A minibinder against the repressor AcrR

The target was AcrR, a DNA-binding transcriptional repressor from Pseudoalteromonas. Its site comprised several helical segments and a loop, mixing basic and neutral polar side chains with hydrophobic ones. All structures and effects on binding described here were computed, not measured.

Target sequence: MSKHGDTHQRILEAAWRLFTEQGFNDTSTRQISAASNIAVGTLFNHFADKVAILEACLEDKFNDVLERAKETDIHRPARLKINHYAQYFYQFYCLHHRFYKVLFSQRLFSQSFQQQHMELIQSLVFADQPQFNKVKAAILLDCYFMTLLYGLGAETPNTKLMLRTLSQKVSIF

Starting binder, 65 residues: MSEERREEVREAAERVRPENAAEAAARGEPPPGTEDEHLEAQQLLFIDLTAEGFTLDELYAVAAS

Computed backbone of the complex, before any changes:
Amino acid sequence: MSKHGDTHQRILEAAWRLFTEQGFNDTSTRQISAASNIAVGTLFNHFADKVAILEACLEDKFNDVLERAKETDIHRPARLKINHYAQYFYQFYCLHHRFYKVLFSQRLFSQSFQQQHMELIQSLVFADQPQFNKVKAAILLDCYFMTLLYGLGAETPNTKLMLRTLSQKVSIF
Amino acid sequence: MSEERREEVREAAERVRPENAAEAAARGEPPPGTEDEHLEAQQLLFIDLTAEGFTLDELYAVAAS
Repeated sequence: MSKHGDTHQRILEAAWRLFTEQGFNDTSTRQISAASNIAVGTLFNHFADKVAILEACLEDKFNDVLERAKETDIHRPARLKINHYAQYFYQFYCLHHRFYKVLFSQRLFSQSFQQQHMELIQSLVFADQPQFNKVKAAILLDCYFMTLLYGLGAETPNTKLMLRTLSQKVSIF
Repeated sequence: MSEERREEVREAAERVRPENAAEAAARGEPPPGTEDEHLEAQQLLFIDLTAEGFTLDELYAVAAS
């Protein structure tokens, strides 16, 4: 129903603007509710806390990136699909690495995020290749995730270096 | 996307494009390699161009033309 989705989307748009303009720590749920033109109680009906709002904002923005990545994916070899999706996703995670560091400090989020992103990459790359060698697939996924995690661990992540490293790793396939 | 921005993309791409493809085109030969090899070369090009500040949307818009 568009009215229910309208309120949810208004919260995300207001929160995203505030988070990007003044930072996560300096944004309050009161500021978000005011910018969304809703009562604080209504905000809490949608989201348990500020971290849940940030997570939903990043998920919303990630889905936009995912749709563009899918629209431009004309690749057949698994290694080229890995490079293709990394082109979009490494850039997104590096751009928002400070927000992701907030989310990764939540133990339950970090575990759930890694599992969900693994399933996504596996689906994007291998769903149309069910006969692909499972050990090779596991190694390709390890290349993707280890390069991502090491790169995001840097104080200032370097997307170009990460993408070059990944491309070199998967080139043996 | 403005025509000025499209020209910036084209100029940057020419700056980093491998010499071998340019030499084959000058002789009237098809570019070397398979479709997958051309797509891989484009991926490497896009790594460099996004590092210069071009967006993937801009790069694909020029590539489609």

The binder's second helix ran from the target's loop around His75 to its Lys160 and Arg164, while the third helix faced the target's Arg68, Thr72 and Tyr88. Each variant was made from the best design so far and compared with it.

With Q43M, predicted affinity diminished. In the second helix, the binder's Gln43 had hydrogen-bonded to the target's His75, Asn83 and Leu80 backbone. Methionine rested against Asn83 and made a backbone hydrogen bond to target Gln87, but its thioether apparently could not replace the amide's polar network.

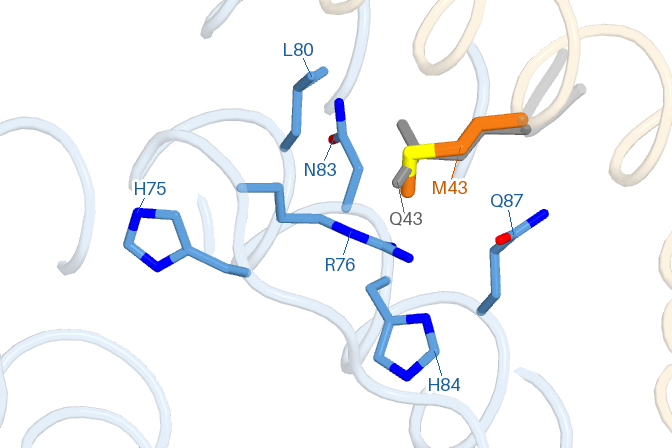
Q43M near target His75, Leu80, Asn83 and Gln87, with the old side chain gray, the new one orange and target residues blue. Each close-up shows one of several predicted models, with close polar atoms joined by dashes; the text counts only contacts that most of the models share.

The D48W variant was predicted to lose much affinity. The binder's Asp48, further along that helix, had formed salt bridges with target Lys160 and Arg164. With a bulky, uncharged indole facing this basic patch, the binder could not be placed reliably.

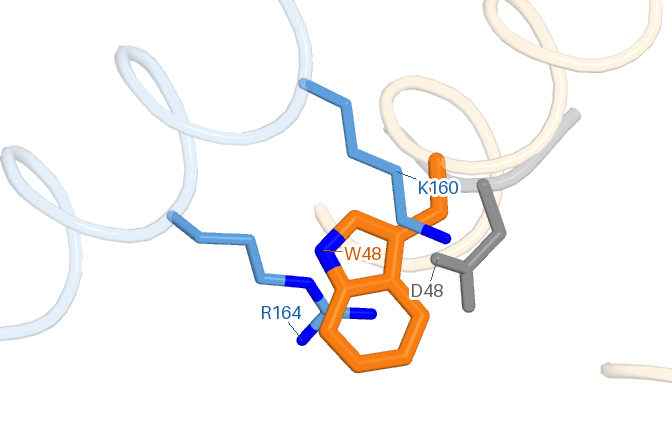
D48W, laid onto the earlier design's pose, beside target Lys160 and Arg164.

Together, L39N, E40Y and L56I were computed to be highly unfavorable for binding. The binder's Leu39 had lain against target Ile74 and His75, its Glu40 had paired with target Arg79, and its Leu56 had covered target Gln87 and Tyr88. No dependable complex emerged, and the mutations' effects could not be separated.

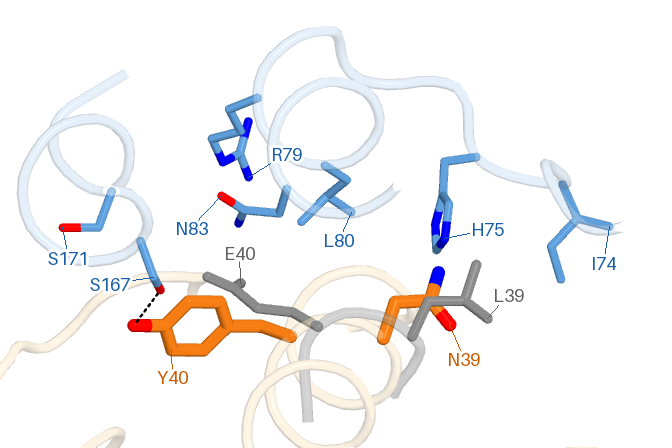
E40Y and L39N near target Ile74, His75, Arg79 and Leu80.

T34S, Q43R and I47M made predicted binding far weaker. The binder's Thr34, in a loop, had no lasting target contact, but its Gln43 held the polar network and its Ile47 nestled against target Lys160, Leu163 and Arg164. Longer side chains may have fitted these places poorly, although the variant's placement was too uncertain to tell.

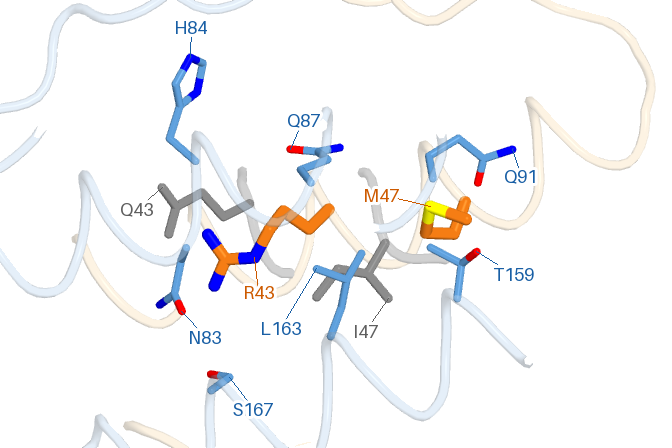
Q43R and I47M near target Asn83, Gln87, Leu163 and Ser167.

What E14R, N20L and Y60H did was boost predicted binding, and all were carried forward. Binder positions 14 and 20, in the first helix, had no steady partner before or after. In the third helix, Tyr60 had leaned on target Thr72 and Tyr88; the smaller histidine kept the Thr72 contact and hydrogen-bonded to Tyr88. Binder Gln43 also gained a backbone hydrogen bond to target Gln87. Histidine offered a plausible explanation, but was never tested alone.

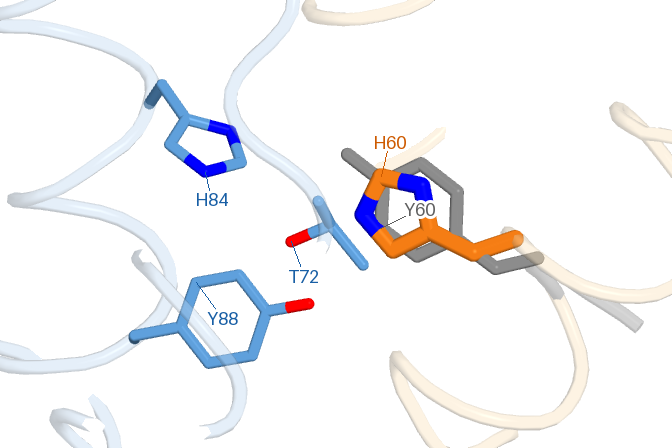
Y60H beside target Thr72, His84 and Tyr88.

As a result of R17D and G33S, predicted affinity rose, and both were kept. The binder's Arg17, in the first helix, had placed a positive charge near target Arg164. Neither Asp17 nor the binder's loop residue Ser33 made a lasting contact, so relief of repulsion was a reasonable inference, though the serine may have contributed.

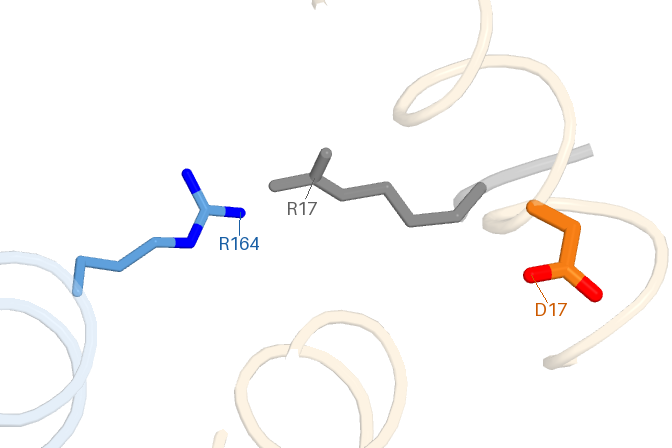
R17D near target Arg164.

With L20M, E40G and L56V, modelled affinity fell sharply. The binder's Met20 lost leucine's glancing contact with target Arg164, while its Val56 still met target Gln87 and Tyr88. Glycine at binder position 40 gave up the salt bridge to target Arg79 and most contact with Leu80, and may also have loosened the helix. A new hydrogen bond from binder Asp57 to target Tyr88 evidently did not compensate.

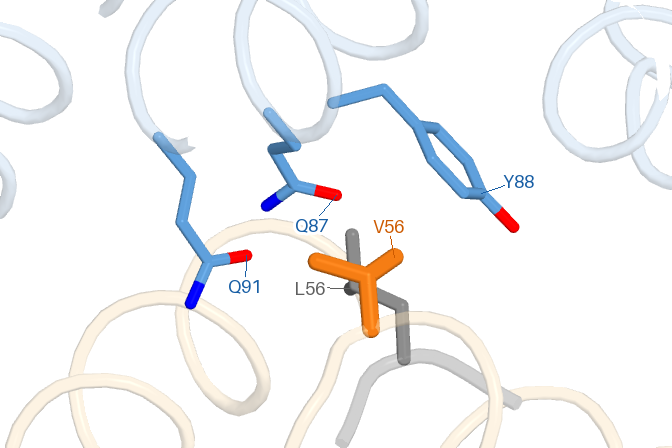
L56V beside target Gln87, Tyr88 and Gln91.

The variant carrying L39N, Q43H and I47Y was expected to lose a great deal of affinity. It replaced the binder's leucine at target His75, its hydrogen-bonding glutamine and its isoleucine at target Leu163. The new rings may have crowded the second helix's binding face, but no trustworthy arrangement was found.

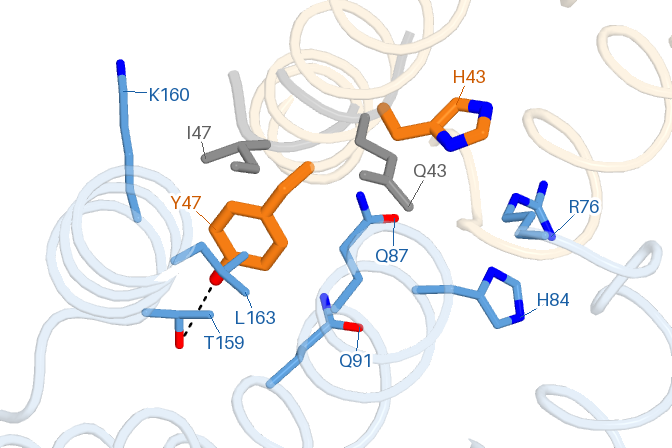
Q43H and I47Y near target His84, Gln87, Lys160 and Leu163.

E37D was predicted to be favorable for binding, and it joined the best design so far. This position in the binder's second helix made no steady target contact as either glutamate or the shorter aspartate. The contacts did not explain the gain.

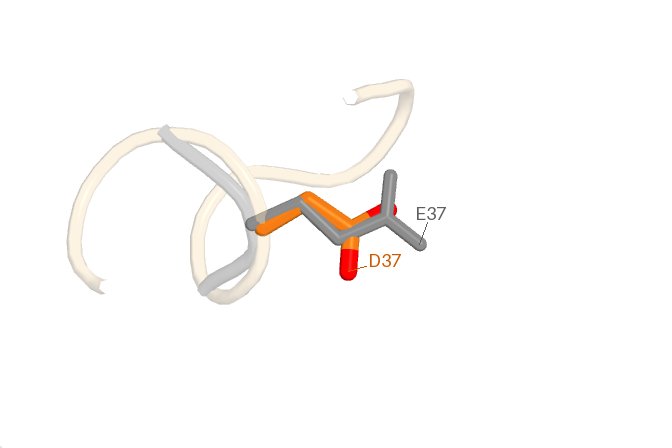
E37D, with no target residue close enough to be drawn.

L20Q and E40L made computed binding weaker. The binder's Gln20 no longer brushed target Arg164. Its Leu40 still touched target Leu80, now joined by its Leu39, but could not pair with target Arg79. Hydrophobic contact seemed a poor exchange for that salt bridge, although position 20 might have shared responsibility.

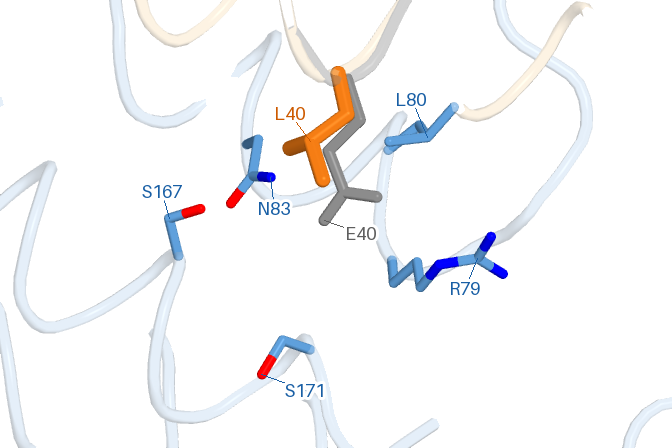
E40L near target Arg79, Leu80 and Asn83.

The effect of L20Y, E23V and I47A was to reduce predicted binding greatly. In the best design so far, binder Glu23 in the first helix formed a salt bridge with target Arg164, which binder Leu20 grazed and Ile47 pressed against. Losing both charge and bulk around that arginine probably mattered, but the variant had no reliable binding geometry.

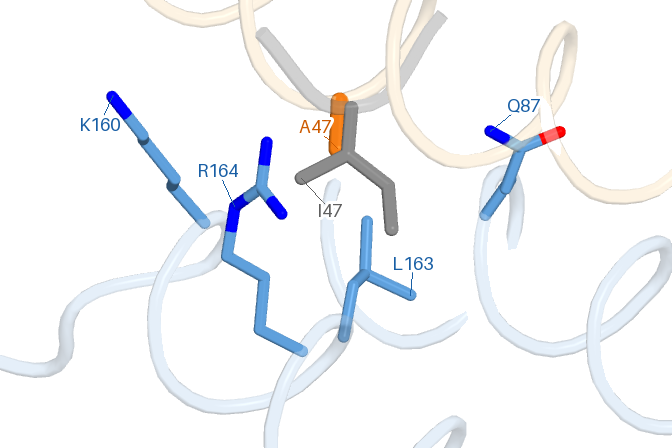
I47A near target Lys160, Leu163 and Arg164.

As a result of E11R and A63L, much predicted affinity was lost. Neither binder position, in the first and third helices respectively, steadily touched the target before or after. Yet binder Gln43 lost its packing against target Leu80 and Asn83 and its backbone hydrogen bond to Gln87, suggesting an indirect shift in the binder's fold or seating.

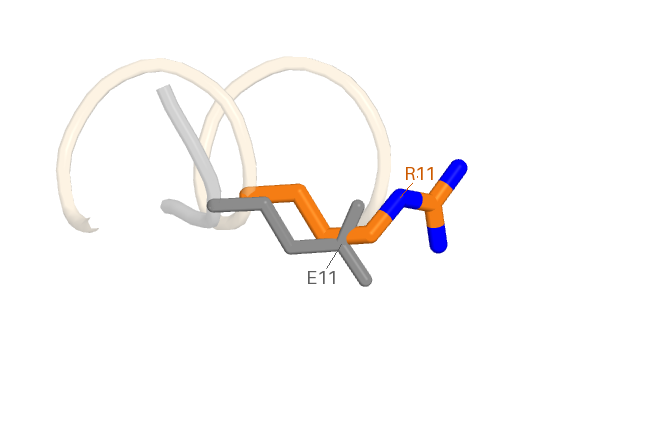
E11R, with no target residue near enough to show.

With D48W, now tried on the updated binder, predicted affinity diminished. Binder Trp48 lay against target Lys160, but the aspartate's salt bridges to Lys160 and Arg164 were gone. The loss was plain, where earlier it had been large, and both results suggested that this patch preferred a complementary charge to aromatic surface.

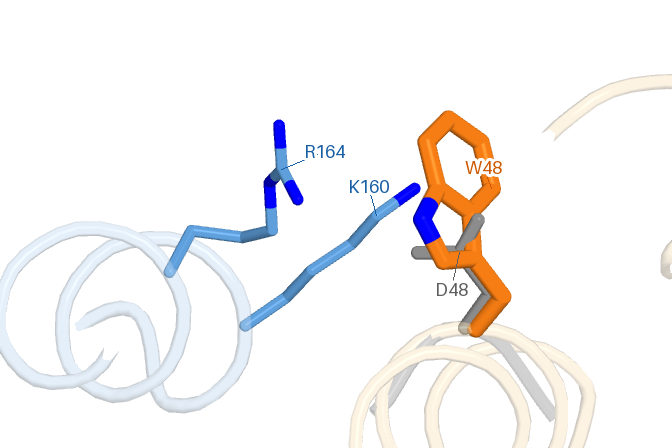
D48W beside target Lys160 and Arg164.

The variant with I47L and H60S was predicted to lose affinity heavily. Binder Leu47 retained isoleucine's target partners, Lys160, Leu163 and Arg164, whereas binder Ser60 scarcely reached target Thr72 and Tyr88 and lacked histidine's hydrogen bond. Serine was probably too short, although leucine's different branching could also have carried a cost.

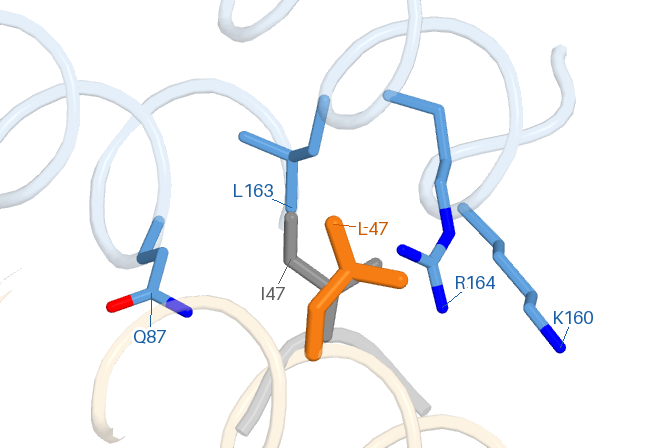
I47L near target Lys160, Leu163 and Arg164.

Q43R was computed to be strongly unfavorable for binding. Binder Arg43 touched target Asn83 and hydrogen-bonded to Ser167, but gave up glutamine's hydrogen bonds to Leu80, Asn83 and Gln87. Binder Glu40 also lost its salt bridge to target Arg79, and binder Ile47 its contact with target Arg164. The long, positive side chain apparently unsettled its neighbors along the helix.

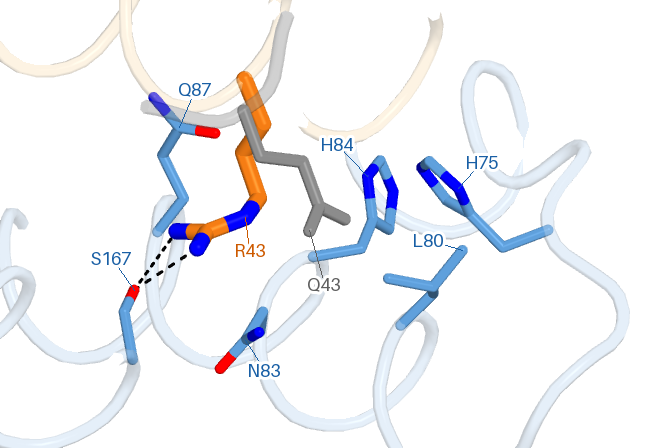
Q43R near target Leu80, Asn83, Gln87 and Ser167.

L39F, F46R and D57H made modelled binding much weaker. The binder's Leu39 had rested on target His75, its Phe46 had skimmed target Gln87, and its Asp57 had paired with target Arg68. Removing an acid and adding an arginine may have suited the basic site badly, but the complex was too uncertain to assign a cause.

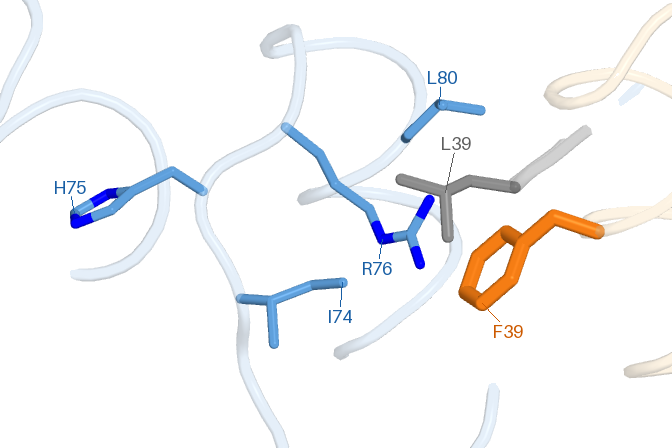
L39F near target Ile74, His75, Arg76 and Leu80.

The best design overall carried E14R, R17D, N20L, G33S, E37D and Y60H. It was predicted to bind far better than the starting binder, through a confidently modelled interface.

Final sequence: MSEERREEVREAARRVDPELAAEAAARGEPPPSTEDDHLEAQQLLFIDLTAEGFTLDELHAVAAS

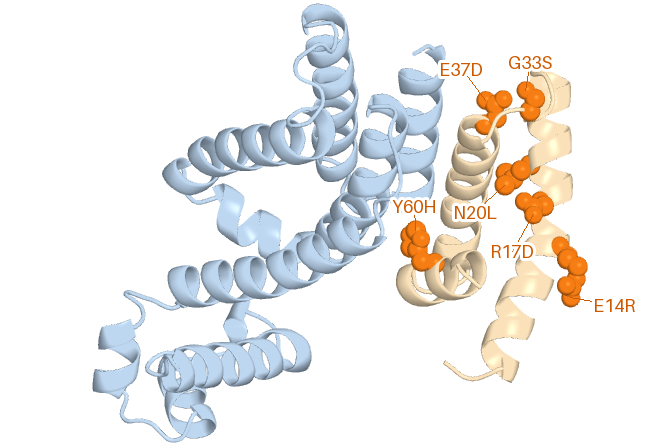
The final complex, with the target pale blue, the binder pale orange and side chains that differ from the start as orange spheres.

The predictions favored a binder that met this target's positive charges with acids: Glu40 at target Arg79, Asp48 at target Lys160 and Arg164, Glu23 also at Arg164, and Asp57 at target Arg68. At the center they favored the neutral amide of binder Gln43, hydrogen-bonded to target Asn83 and the Leu80 backbone. Among these contacts, Gln43 and Asp48 had the clearest support, since each was mutated alone.

Around them, the favored binder kept medium-sized aliphatic side chains, with Leu39 on target His75, Ile47 beside target Leu163, and Leu56 on target Gln87 and Tyr88. Its His60 was both long and polar enough to hydrogen-bond to Tyr88. The predictions argued against trading salt bridges for hydrophobic bulk, replacing the central glutamine and, less directly, placing positive charge near target Arg164. They also discouraged treating positions outside the interface as free to vary, since mutations there moved predicted affinity in both directions.